# Redesigning a nanobody against a heme-binding protein

The target is a heme-binding protein from Alteromonadales.

Target sequence: MQLAKAKQLVSKAQQAATRDGFNISVAVVDTAGLLVFFSRMDNTALGTIDVAIKKARTAALFHADSKDLGEMARAGSELYTLELTNDGMISFGGGLVIRDKEGQVIGGLGVAGATLHADEKLAQEALYG

Starting nanobody, numbered sequentially: QVQLQESGGGLVQAGGSLRLSCAASGTGVRPNRMGWYRQAPGKEREFVATITLSGSTYYADSVKGRFTISRDNAKNTVYLQMNSLKPEDTAVYYCAVDALSIERGGVSDYYWGQGTQVTVSS

Every structure and binding outcome here is a prediction, not a measurement.

## 1. T52Y and G105N

Binder Thr52 in CDR2 grazes target Gln124, and Gly105 in CDR3 grazes target Phe62, Leu79 and Leu82. What do larger side chains do here?

Result: Predicted binding is reduced, so the starting design remains the current lead. Tyr52 packs against target Gln124 and Tyr128, but binder Arg33 loses its links to target Asp65 and Gln124. The new ring may displace this arginine.

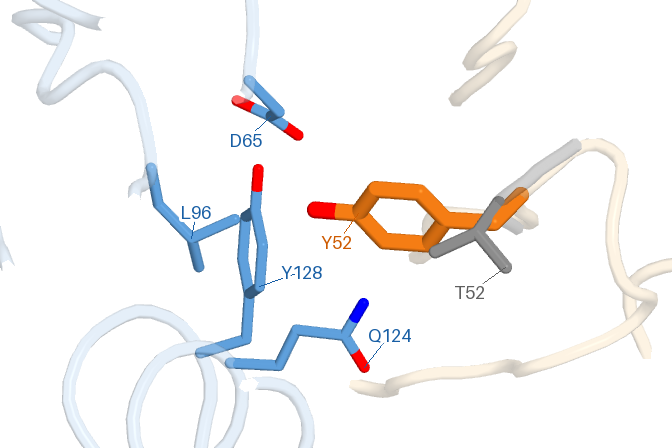
T52Y near target Gln124 and Tyr128, with the old side chain gray, the new one orange and target residues blue. In every panel, a dashed line is a polar contact in that particular model; the description keeps to bonds found in a majority of the models.

## 2. T50E and G106V

Binder Thr50 rests against target Tyr128, while Gly106 brushes target Phe62, Ala64, Leu69 and Leu79. How do a charge and a branched side chain fare?

Result: The calculation strongly disfavors the pair. No reliable pose emerges, so a buried charge or crowding at 106 can only be suspected.

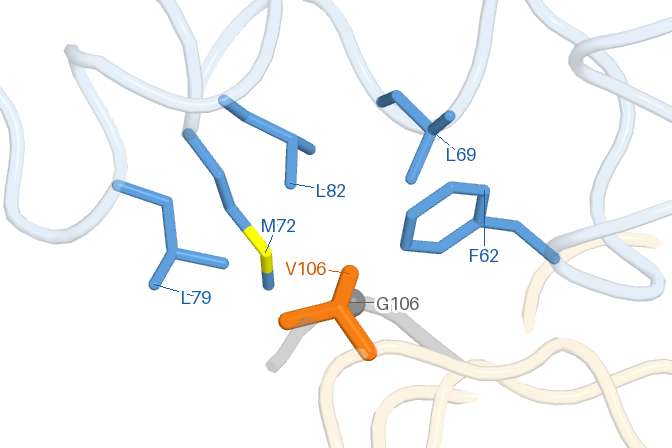
G106V near target Phe62, Leu69 and Met72, with the variant superimposed on the earlier pose.

## 3. L100M and Y110R

In CDR3, Leu100 packs against target Asp68, Leu69 and Met72, and Tyr110 against target Arg99 and Gly103. What follows from a flexible side chain and an added positive charge?

Result: Predicted binding is improved, and both changes enter the current lead. Met100 keeps target Asp68 and Met72, and Arg110 packs against target Arg99 despite their like charges. Binder Asp98 exchanges the repulsion of target Asp65 and Asp68 for a salt bridge with Arg99, which may explain the gain.

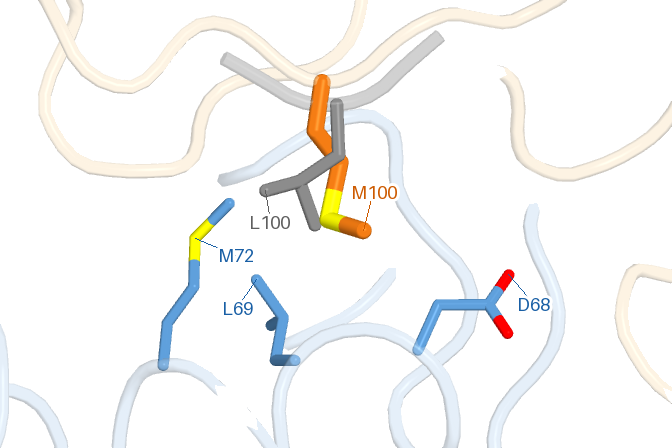
L100M beside target Asp68, Leu69 and Met72.

## 4. R33A and D98E

Binder Arg33 in CDR1 forms a salt bridge with target Asp65, hydrogen-bonds to Gln124 and packs against Tyr128. Binder Asp98 pairs with target Arg99. What if the first shrinks and the second lengthens?

Result: The modelled interaction gets much weaker. Glu98 keeps the salt bridge, but Ala33 loses all three partners, and binder Phe47 and Thr50 leave target Tyr128. The arginine probably organizes this region.

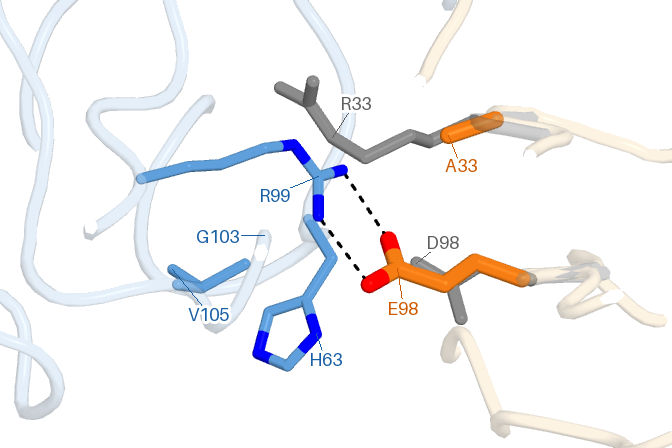
R33A and D98E near target His63 and Arg99, with the old binder superimposed on the new pose.

## 5. R30H and G106W

Binder Arg30 forms a salt bridge with target Glu71, and Gly106 skims the hydrophobic patch around target Leu79. Do rings suit these sites?

Result: The variant is disfavored by the calculation. His30 packs against target Met72 and Trp106 against Leu79, which apparently does not repay the lost salt bridge or the added bulk.

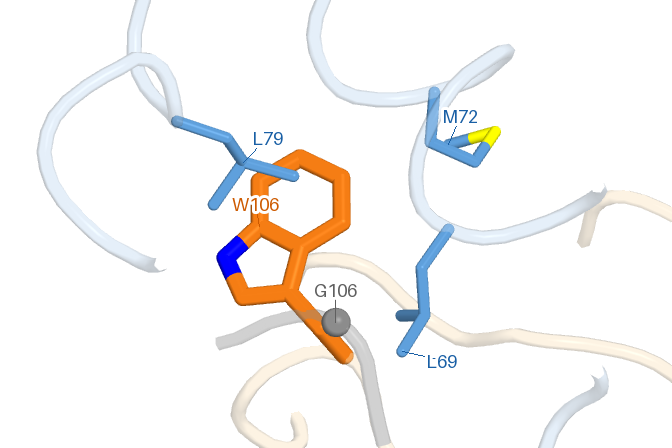
G106W near target Leu69, Met72 and Leu79.

## 6. G105S and G106M

Both binder glycines lie loosely against target Phe62 and Leu79. What happens when each gains a side chain?

Result: Predicted binding falls. Met106 packs against target Phe62, Leu79 and Leu82, but Ser105 has no lasting contact and binder Met100 leaves target Asp68. Filling the patch may disturb the loop.

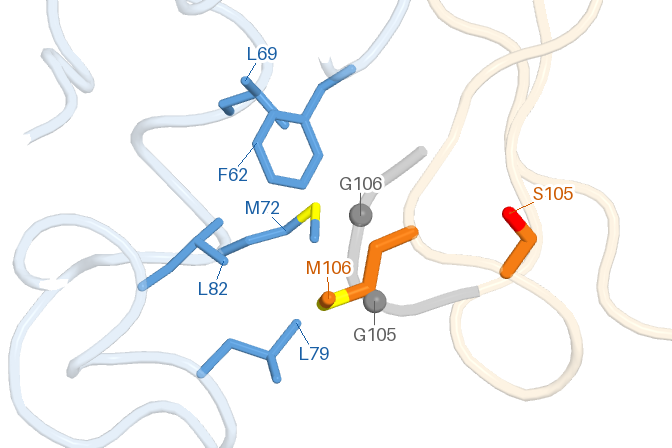
G105S and G106M near target Phe62, Leu79 and Leu82.

## 7. Y59H and G105Y

Binder Tyr59 only brushes target Tyr128, as Gly105 does target Phe62, Leu79 and Leu82. Do such marginal positions matter?

Result: The modelled interaction gets stronger, and both changes are carried forward. His59 and Tyr105 touch the same residues just as lightly, so the contacts do not explain the gain.

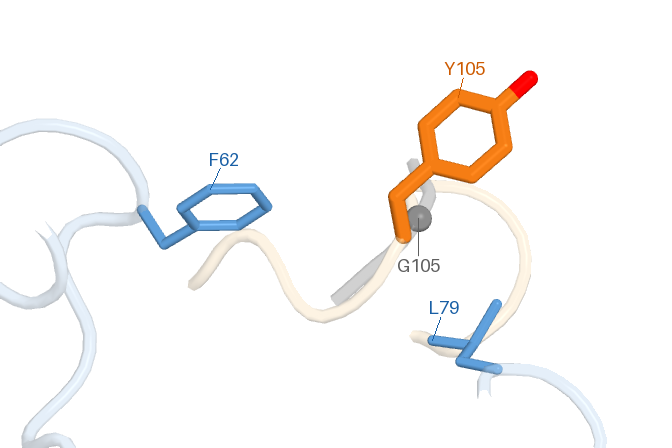
G105Y near target Phe62 and Leu79.

## 8. L53E and Y105R

Binder Leu53 grazes target Asp68, and Tyr105 sits at the edge of the target's hydrophobic patch. How are charges received here?

Result: Predicted binding is reduced. Glu53 lies near target Asp68, a likely repulsion, while Arg105 brings a charge to nonpolar neighbors without finding a partner.

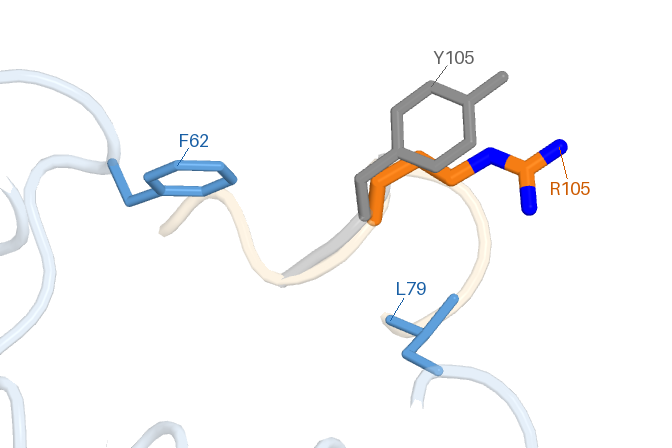
Y105R near target Phe62 and Leu79.

## 9. D98E and R110P

Binder Asp98 and Arg110 both meet target Arg99, through a salt bridge and packing respectively. What do a longer acid and a proline do?

Result: The pair is heavily disfavored, and the calculation cannot place the binder reliably. Proline may distort CDR3, though Glu98 could share the blame.

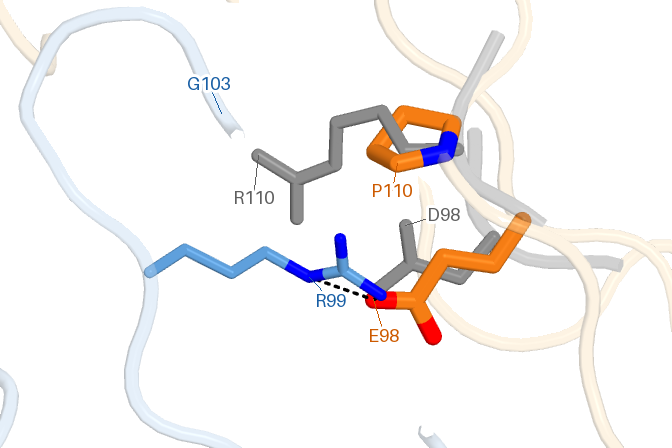
D98E and R110P near target Arg99 and Gly103.

## 10. V29F and V107L

Binder Val29 has no persistent target contact, while Val107 packs against target Phe62. What comes of enlarging both?

Result: Predicted binding improves, and the current lead takes both changes. Phe29 stays off the target, Leu107 keeps target Phe62, and binder Arg30 gains a hydrogen bond to the backbone of target Asp68. Either a snugger fit at 107 or a reshaped CDR1 could be responsible.

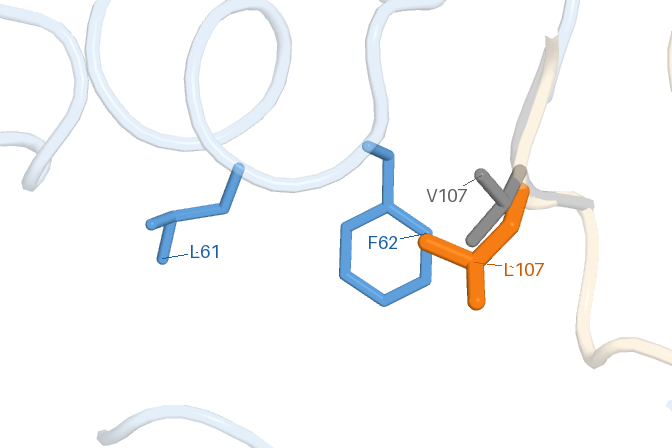
V107L beside target Leu61 and Phe62.

## 11. Y58L and G106V

Binder Tyr58 packs against target Gln124 and Tyr128, and Gly106 still skims the hydrophobic patch. Do aliphatic side chains suit them?

Result: The modelled interaction weakens sharply. Leu58 meets target Gln124 and Glu125 but loses Tyr128. Val106 packs against target Phe62, Leu69 and Met72, while binder Met100 loses its Leu69 contact. Lost aromatic packing and crowding may both contribute.

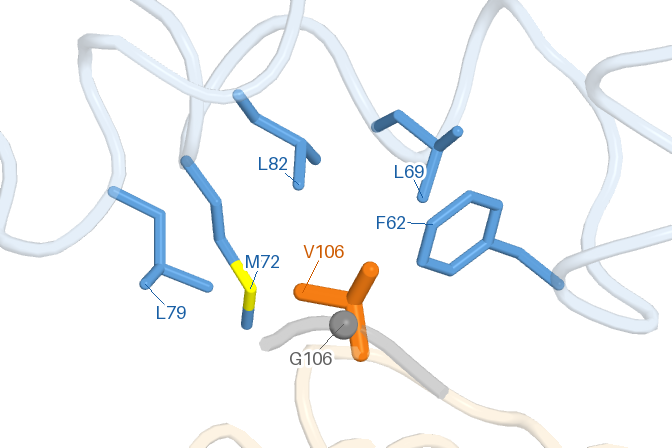
G106V among target Phe62, Leu69 and Met72.

## 12. D98N and L107Y

Binder Asp98 pairs with target Arg99, and Leu107 rests on target Phe62. What is the effect of a neutral amide and a polar ring?

Result: Predicted binding is reduced. Tyr107 packs against target Leu61 and Phe62 and hydrogen-bonds to the Leu61 backbone, but Asn98 hardly reaches Arg99. The lost salt bridge probably outweighs the additions.

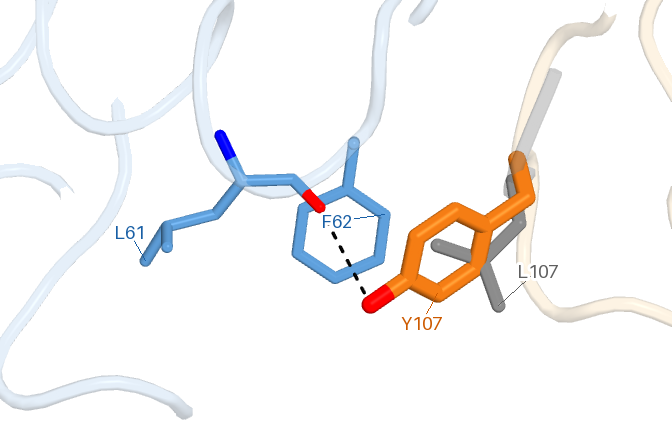
L107Y beside target Leu61 and Phe62.

## 13. S101N and I102Y

Binder Ser101 makes no regular contact, and Ile102 leans on target Met72. How does this part of CDR3 respond to larger residues?

Result: Predicted binding is essentially unchanged, and neither change is kept. Asn101 stays clear of the target and Tyr102 retains target Met72, suggesting a tolerant stretch.

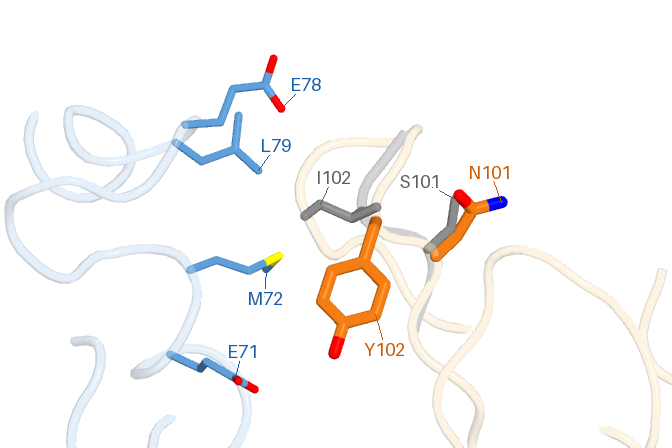
S101N and I102Y near target Glu71, Met72 and Glu78.

## 14. R30T and R33F

Binder Arg30 holds target Asp68 and Glu71, while Arg33 holds target Asp65, Gln124 and Tyr128. What do neutral replacements bring?

Result: The calculation disfavors them. Thr30 loses contact, Phe33 packs against target Val97, and the pose shifts, breaking the salt bridge between binder Glu44 and target Lys101. The arginines seem to help position the nanobody.

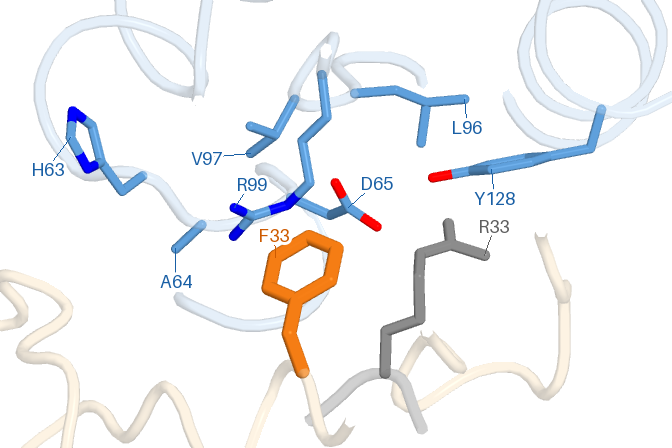
R33F near target Asp65, Val97 and Tyr128.

## 15. D98Q and L107W

The current lead has Asp98 paired with target Arg99 and Leu107 against target Phe62. How do glutamine and tryptophan compare?

Result: Predicted binding drops steeply, with no dependable pose. Losing the charge while adding bulk is a plausible cause, but there are no contacts to check.

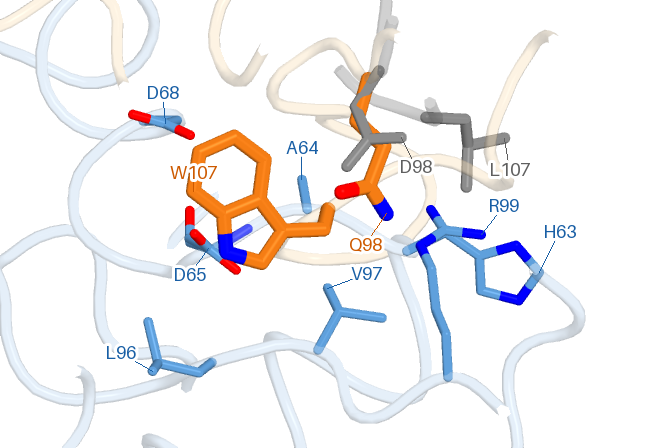
D98Q and L107W near target Asp65 and Arg99, with the variant superimposed on the earlier pose.

## 16. R33H and S54W

Binder Arg33 spans target Asp65, Gln124 and Tyr128, and Ser54 hydrogen-bonds to target Lys67. What about rings that can also donate hydrogen bonds?

Result: The modelled interaction gets weaker. Trp54 packs against target Lys67 and hydrogen-bonds to Asp68. His33 bonds to target Asp65 but loses Gln124 and Tyr128, probably lacking arginine's reach.

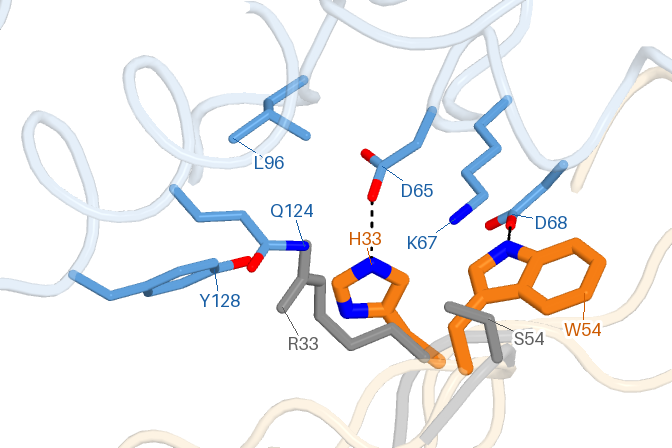
R33H and S54W near target Asp65, Lys67 and Asp68.

## 17. M100F and R110L

Binder Met100 lies against target Asp68, Leu69 and Met72, and Arg110 beside target Arg99. What if the first becomes aromatic and the second loses its charge?

Result: Predicted binding is greatly reduced. Leu110 packs against target Arg99 and Gly103, but Phe100 retains only Met72, and binder Arg30 and Trp112 lose hydrogen bonds to the target backbone. The rigid ring may fit poorly, though the two changes cannot be separated.

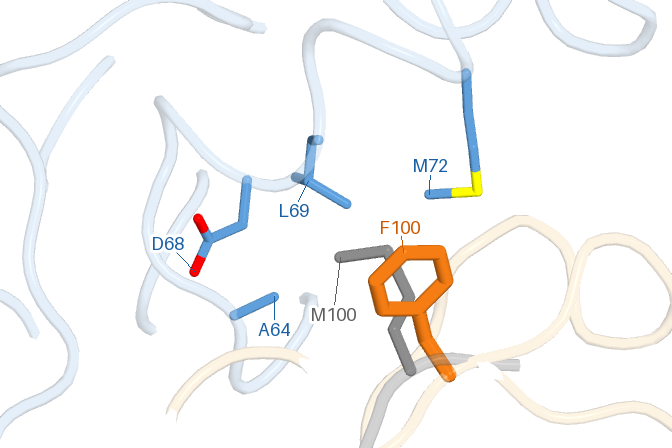
M100F near target Asp68, Leu69 and Met72.

## What the target wants

The best design overall is variant 10, carrying V29F, Y59H, L100M, G105Y, V107L and Y110R. Its modelled interface is confident, and its predicted binding is far better than at the start.

Final sequence: QVQLQESGGGLVQAGGSLRLSCAASGTGFRPNRMGWYRQAPGKEREFVATITLSGSTYHADSVKGRFTISRDNAKNTVYLQMNSLKPEDTAVYYCAVDAMSIERYGLSDRYWGQGTQVTVSS

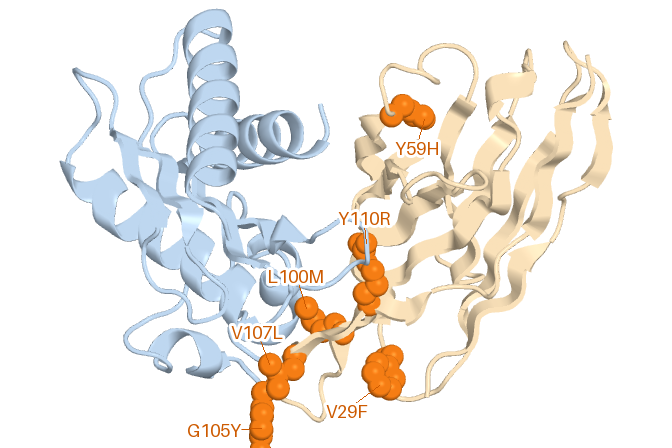
The final complex, with the target pale blue, the binder pale orange and changed side chains as orange spheres.

Because changes came in pairs, preferences at single positions are inferences. The predictions favor complementary charges: binder Arg30 for target Glu71, Arg33 for target Asp65, Asp98 for target Arg99 and Glu44 for target Lys101. They favor keeping binder Phe47, Thr50 and aromatic Tyr58 around target Tyr128, and Trp112 against target Glu102 and Gly103.

In CDR3, the calculation favors medium-sized nonpolar side chains, with Met100 on target Leu69 and Met72 and Leu107 on target Phe62. It also favors Tyr105 and Arg110, for less evident reasons, while binder positions 101 and 102 appear tolerant.

The predictions argue against replacing binder Arg33, Asp98 or Gly106, since every variant that does so fares worse. They also caution against an acid beside target Asp68, large rings at binder positions 100 and 107, and extra packing gained at the expense of a salt bridge.